# Shaping a nanobody against the Lck SH2 domain

Target, the SH2 domain of human tyrosine-protein kinase Lck: WFFKNLSRKDAERQLLAPGNTHGSFLIRESESTAGSFSLSVRDFDQNQGEVVKHYKIRNLDNGGFYISPRITFPGLHELVRHYTNASDGLCTRLSRPC

Starting nanobody: EVQLVESGGGLVQPGGSLTLSCAASGSNLSINYAAWYRQAPGKKRELVAGIDKNGESGYMDSVKGRFTISRDNAKNSVYLQMNSLRAEDTAVYYCAALIEKRGDIEFYWGQGTLVTVSS

Here is the predicted structure of the unmutated complex.
């Protein structure tokens, strides 16, 4: 699920391609902030249809990560596991790596 | 340029009430998740109350029954009604939100507003 050099636009294109579904996701490096990551997730919106949402993953000084500081993770694998088990404030639960 | 603009803090007597407000400024945005945190002198910042995009809310134990978090999606605003205030509720209160704009979702903090509960 990790894409080192994938742009925001290319992430949208890949997630919207056939073979992916609602909850298909990837993690990519941020284009704007070196050393930071984004979680891109395919979802369905009643007004817009198939959409891709991009969550900024914040870095902790100790090497951890979070989307919201309510819950933090020691690594990206733990972040993906958590949001695969429950949406917990995301638009949808993570289901399938792109 | 997304900003969280807080208001409603101040000095209040024990047993009194205050309403804190937080408005997300900017166009074409929505609040996915919002919360109020507080930080008393010498203590860590703590989560007081949170509300998700569906309106489901949660509270820390010490404020249950006294505080109510609510949201107004048309105004992109979040509120904290604080009743039966106690001296231990004295803190800087911070609005915090996970905000969506043009498909990008990012966490923001407000500047904080001081609430002092003193006779």
């Amino acid at each position: 699920w990790f894409f080192k050099n994938l742009s925001r636009k290319d992430a949208e294109r890949q997630l919207l391609a056939p073979g992916n579904t609602h909850g298909s996701f990837l993690i990519r490096e941020s284009e704007s902030t070196a050393g930071s990551f984004s979680l891109s997730v395919r979802d369905f919106d009643q007004n817009q249809g198939e959409v891709v949402k991009h969550y900024k993953i914040r870095n902790l000084d100790n090497g951890g990560f979070y989307i919201s500081p309510r819950i933090t993770f020691p690594g990206l694998h733990e972040l993906v596991r958590h949001y695969t088990n429950a949406s917990d404030g995301l638009c949808t639960r993570l289901s399938r790596p792109c | 340029e997304v900003q969280l603009v807080e208001s409603g803090g101040g000095l209040v007597q024990p047993g009194g009430s205050l309403t804190l407000s937080c408005a997300a400024s900017g166009s074409n945005l929505s609040i996915n998740y919002a919360a109020w945190y507080r930080q008393a002198p010498g203590k860590k910042r703590e989560l007081v109350a949170g509300i998700d995009k569906n309106g489901e809310s949660g509270y820390m134990d010490s404020v249950k029954g006294r505080f109510t978090i609510s949201r107004d999606n048309a105004k992109n605003s979040v509120y904290l009604q604080m009743n039966s205030l106690r001296a231990e509720d004295t803190a800087v209160y911070y609005c915090a939100a996970l905000i969506e704009k043009r498909g990008d979702i990012e966490f923001y903090w407000g500047q904080g507003t001081l609430v002092t509960v003193s006779s």

The site centered on target strand residues V52 to R58, together with helix residue R8 and loop segments I67–R70 and S87–T92. The binder's CDR3 paired with the strand through backbone hydrogen bonds from G103 and I105. Its acidic residues formed salt bridges with the target: E100 with K53, D104 with R8, and E106 with K56 and R58. Binder Y33, L47, L98, F107 and W109 rested against the I67–R70 loop.

Numbering is sequential along each chain, rather than by an antibody scheme. All structures and changes in binding described here were predicted by computation, not measured.

## CDR3 along the target strand

The first mutant, N28G, K53S and E100D, left predicted binding essentially unchanged. Binder D100, though shorter, still paired with target K53, while binder E106 lost its salt bridge to target R58. Either acid apparently served at position 100. The starting design remained the running best.

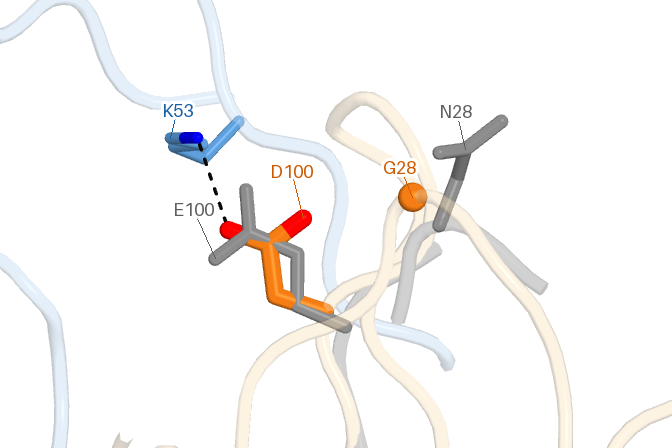
E100D and N28G with target K53, showing old side chains in gray, new ones in orange and target residues in blue. Only one of the repeated predictions is pictured each time, with dashes for its possible hydrogen bonds; only those that persist from model to model count as bonds in the text.

D104W gave a poorer predicted binder and was discarded. The tryptophan lay against target R8 and H54, but the aspartate's salt bridge to R8 was gone, as was packing by binder L47 and L98. Aromatic surface seemed a poor exchange for a complementary charge.

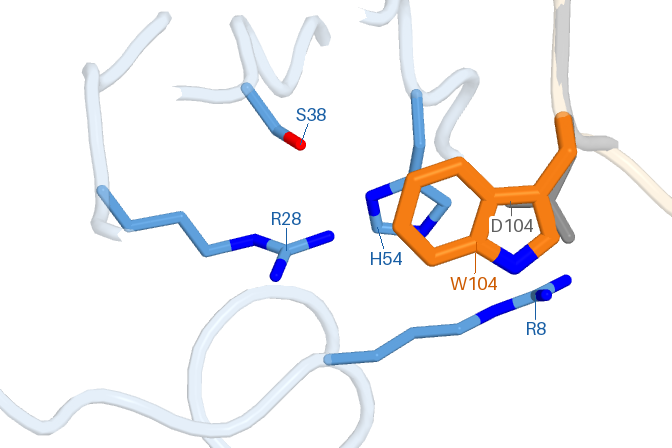
D104W with target R8, R28, S38 and H54.

With G55L, G58T and E100N, predicted binding was reduced. Neutral N100 only grazed target K53, where glutamate had formed a salt bridge, and binder L47 left target R70. Neither CDR2 position held a steady contact before or after. The cost could not be assigned to one substitution, and none was kept.

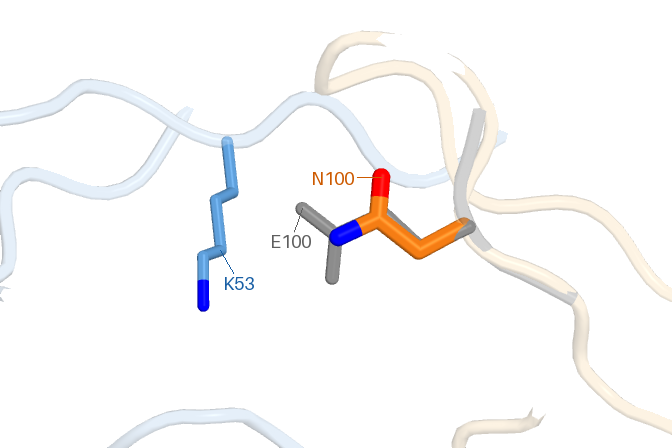
E100N with target K53.

I105Y improved predicted binding and became the running best. Tyrosine preserved the backbone hydrogen bonds to target H54 and K56, and extended the packing on K53 and Y55 to include H54. Broader coverage of the strand may have outweighed the contacts lost by binder L47 and E100.

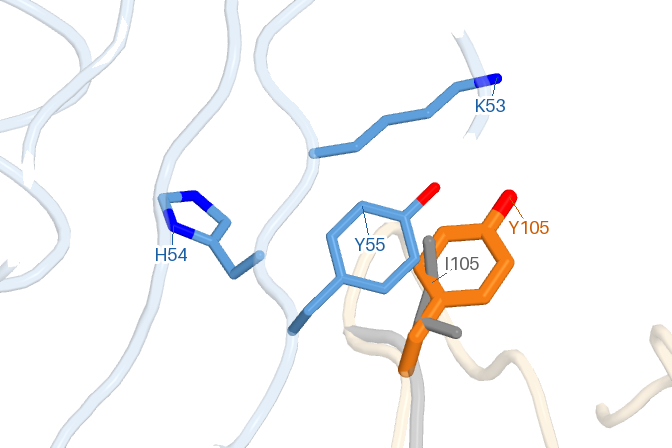
I105Y with target K53, H54 and Y55.

A34G, E100D and Y105V together made no appreciable difference to predicted binding and were not retained. Valine kept the backbone pairing but packed only against target Y55. Meanwhile, binder D100 restored the salt bridge to target K53 and binder L47 returned to target R70, so gains may have balanced losses.

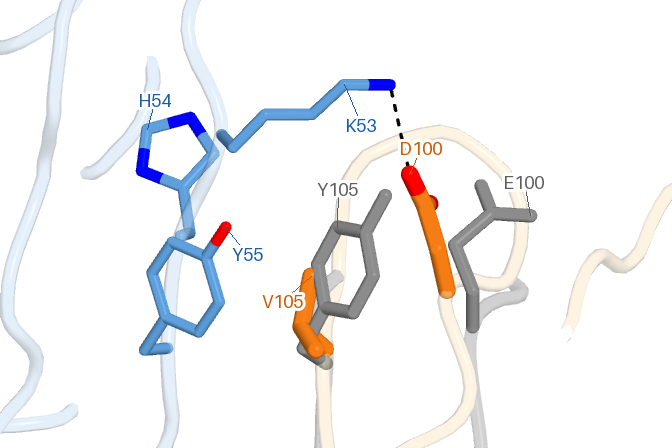
Y105V and E100D with target K53, H54 and Y55.

The mutant carrying N54F, E100N and Y105I was a far poorer predicted binder and was dropped. It could not be placed reliably on the target, leaving no contacts to explain the result.

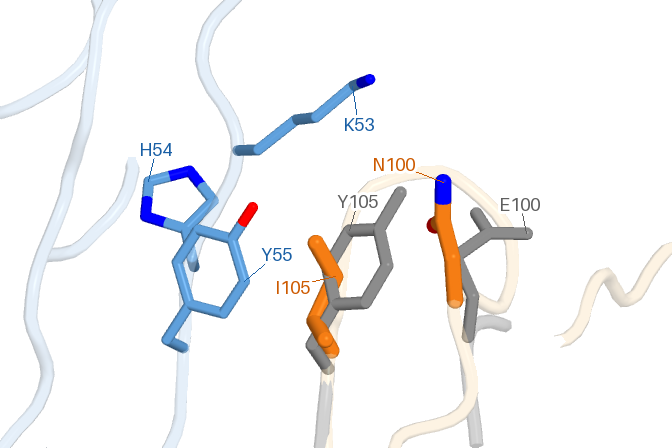
Y105I and E100N with target K53, H54 and Y55.

Predicted binding was about the same with A34G, G58D, K101Q and Y105I, so the running best stood. The first three positions made no steady contact. Isoleucine gave up packing on target H54, but binder E100 regained its salt bridge to target K53, perhaps in compensation.

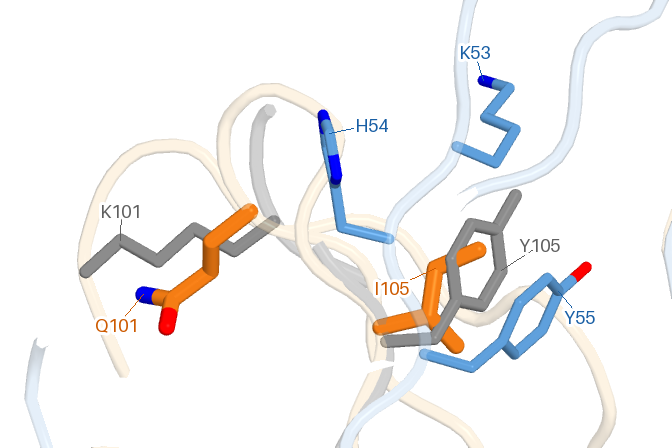
Y105I and K101Q with target K53, H54 and Y55.

## CDR1, CDR3 and the loop around target L90

Combining Y33N, D104T, Y105I and Y108Q reduced predicted binding, and the set was rejected. Binder residue 33 traded packing on target R70 for contact with G89, while T104 offered target R8 a hydrogen bond in place of a salt bridge. As with D104W, losing the charge may have mattered, although this mutant did not isolate it.

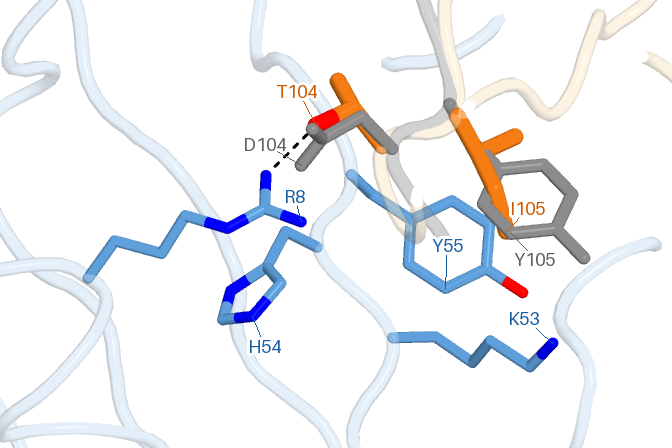
Y105I and D104T with target R8, K53, H54 and Y55.

N28G, L29I, N32V and Y105I produced a better predicted binder, and all four were carried forward. Where binder N32 had merely brushed target G89, valine settled against L90 and C91, a plausible match of nonpolar surfaces. Binder Y33 also gained contact with target G89, and binder Y37 and L47 with target R70. Isoleucine maintained the strand pairing, and positions 28 and 29 had no steady contacts. Fuller engagement of the target loops was a likely explanation, but credit belonged to the whole set.

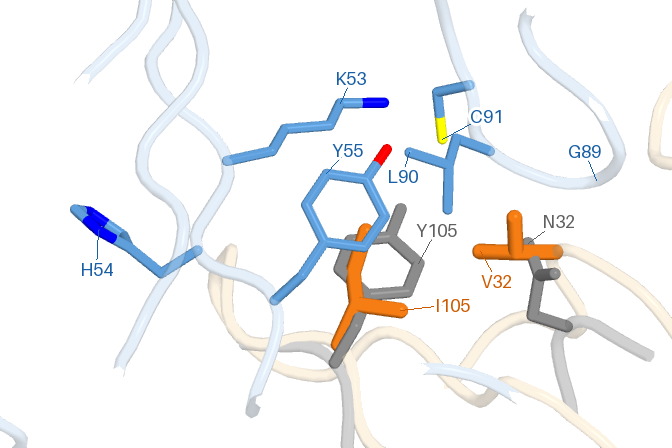
Y105I and N32V with target K53, H54, Y55, G89, L90 and C91.

After V32G, G103R and E106Y, predicted binding was greatly reduced, and the running best stayed in place. Glycine had no side chain to cover target L90 and C91. Y106 still touched target K56 but could not form the salt bridges to K56 and R58. These losses probably outweighed the new contacts of binder R103 with target Q48 and V51.

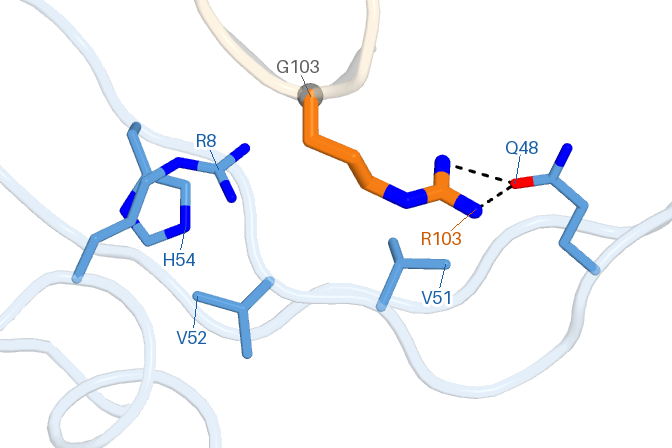
G103R with target R8, Q48, V51, V52 and H54.

Y33W, L98M, G103Q and F107Y yielded a much poorer predicted binder, which was set aside. Binder Y33, L98 and F107 had all rested on target loops, where altered shapes might fit badly. Without a dependable model of the complex, however, the cause remained unknown.

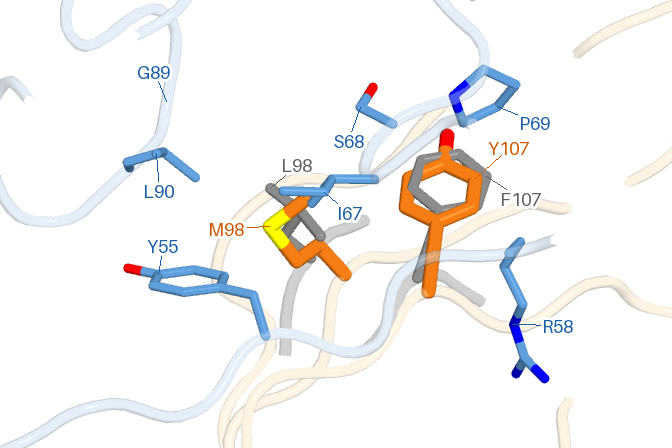
F107Y and L98M with target Y55, R58, I67, S68, P69, G89 and L90.

## CDR2 and the surfaces around target C91 and K53

N54Y, G55L and E100D slightly improved predicted binding and entered the running best. Binder Y54 formed a hydrogen bond to the backbone of target C91, which the shorter asparagine had not made. Binder D100 kept the salt bridge to target K53, and L55 had no steady partner. The added hydrogen bond may have contributed to the small gain.

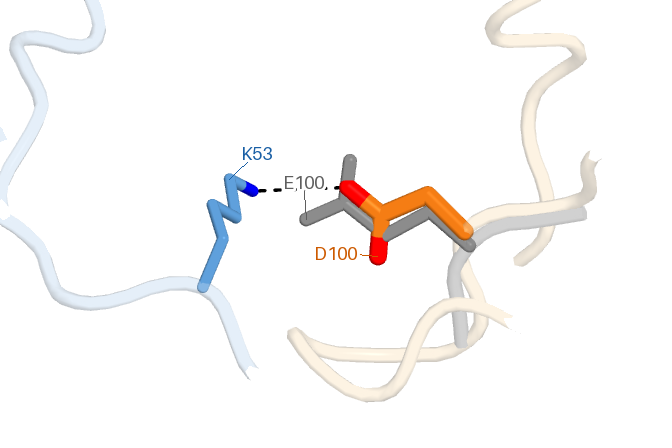
E100D with target K53.

With L55G, E56R and D100N, predicted binding was effectively unchanged, and the mutant was not adopted. Binder R56 scarcely reached target S87, and binder Y54 lost its hydrogen bond. Target K53 lost its salt bridge and lay near the binder's own K53, a like charge. The contacts did not explain why this cost so little, but the acid at position 100 appeared dispensable here.

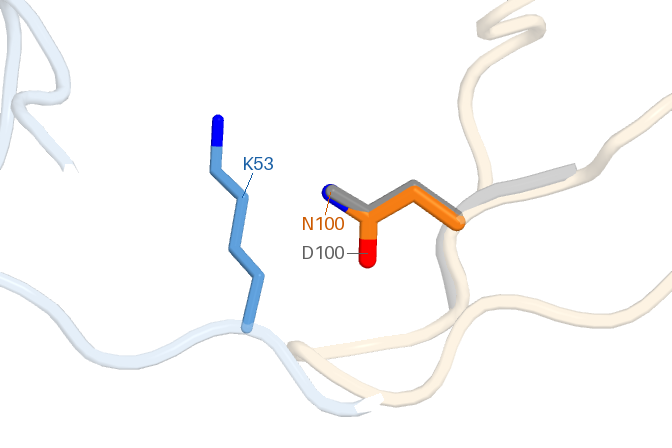
D100N with target K53.

G103Q alone was neither a better nor a poorer predicted binder, so glycine stayed. Glutamine preserved the backbone hydrogen bond to target H54 and added packing on V51, while the K53 residues of binder and target came close. This suggested that G103Q by itself had not caused the large loss in the earlier mutant containing it.

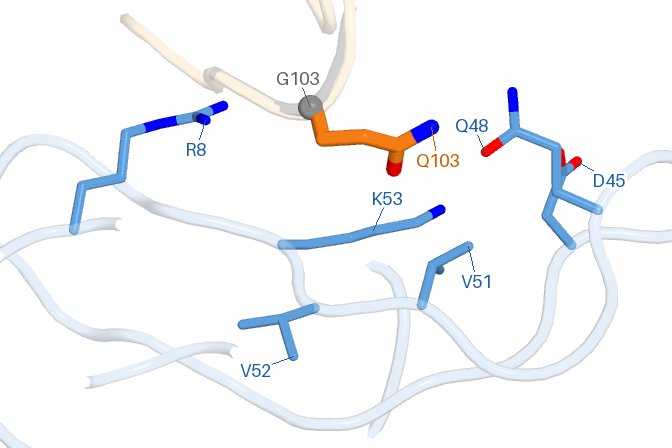
G103Q with target R8, D45, Q48, V51, V52 and K53.

V32F sharply reduced predicted binding and was not kept. Binder residue 32 left target L90 and C91 for L94, and binder Y33 followed it. Binder L47 moved from target R70 to P97 and C98. The phenyl ring was probably too bulky for the space valine had filled, displacing the nanobody.

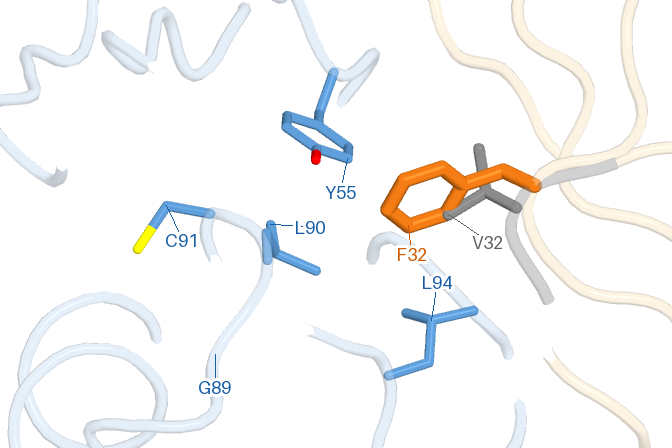
V32F with target Y55, G89, L90, C91 and L94.

G58T made a slightly better predicted binder, which became the running best. Neither glycine nor threonine steadily touched the target, so the contacts offered no explanation.

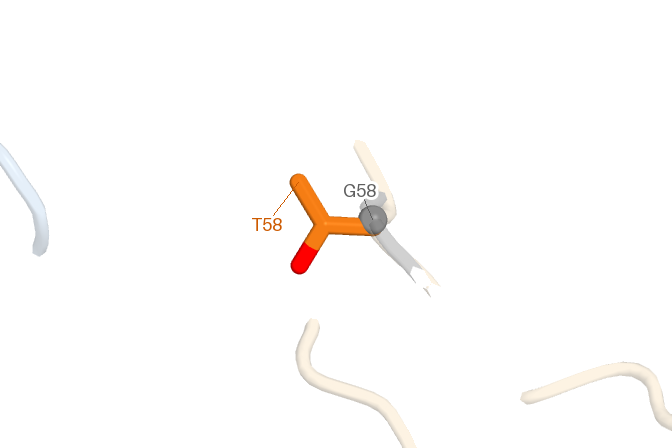
G58T, with no target residue near enough to be drawn.

K53I, S57T and K101Q improved predicted binding a little and were retained. Binder I53 lay against target C91, as the lysine had, while positions 57 and 101 made no steady contact and binder L98 lost packing on target Y55. An uncharged, nonpolar side chain may have suited this spot near target K53, though its effect was not isolated.

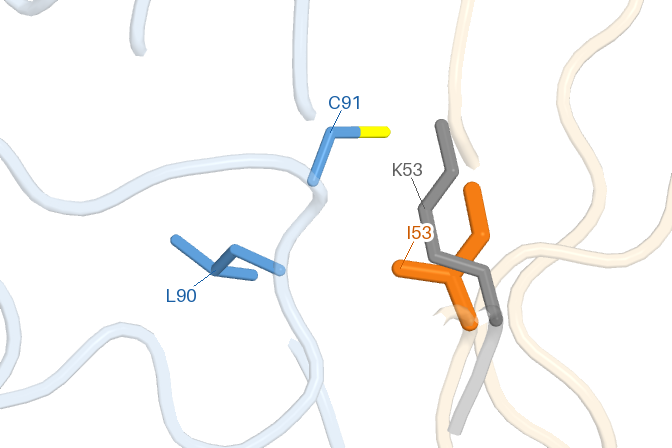
K53I with target L90 and C91.

## The whole interface

The overall best design carried N28G, L29I, N32V, K53I, N54Y, G55L, S57T, G58T, E100D and K101Q. It was a far better predicted binder than the starting nanobody, and its interface was modelled with confidence.

Final nanobody: EVQLVESGGGLVQPGGSLTLSCAASGSGISIVYAAWYRQAPGKKRELVAGIDIYLETTYMDSVKGRFTISRDNAKNSVYLQMNSLRAEDTAVYYCAALIDQRGDIEFYWGQGTLVTVSS

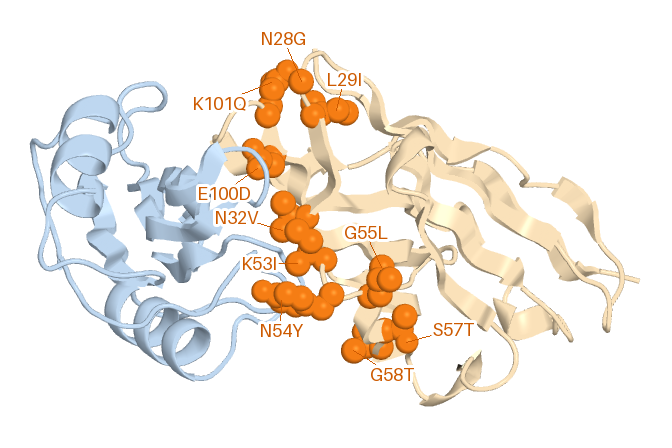
The final complex, with the target in pale blue, the binder in pale orange and side chains that differ from the start as orange spheres.

The predictions favored a CDR3 that paired with the target strand through the backbone of positions 103 and 105, with acidic D104 facing target R8 and E106 facing target K56 and R58. Binder position 105 accepted isoleucine or tyrosine, and position 103 glycine or glutamine. Position 100 took either acid and did not always need one.

Against the target loops, they favored a compact nonpolar residue at binder position 32, with Y33, L47, L98, F107 and W109 preserved for packing. Binder I53 and Y54 beside target C91 accompanied smaller gains. The changes to avoid were a bulky ring at position 32 and loss of the acid at 104. On the less direct evidence of combined substitutions, the predictions also disfavored removing the side chain at 32, neutralizing 106, or reshaping 33, 98 and 107 together.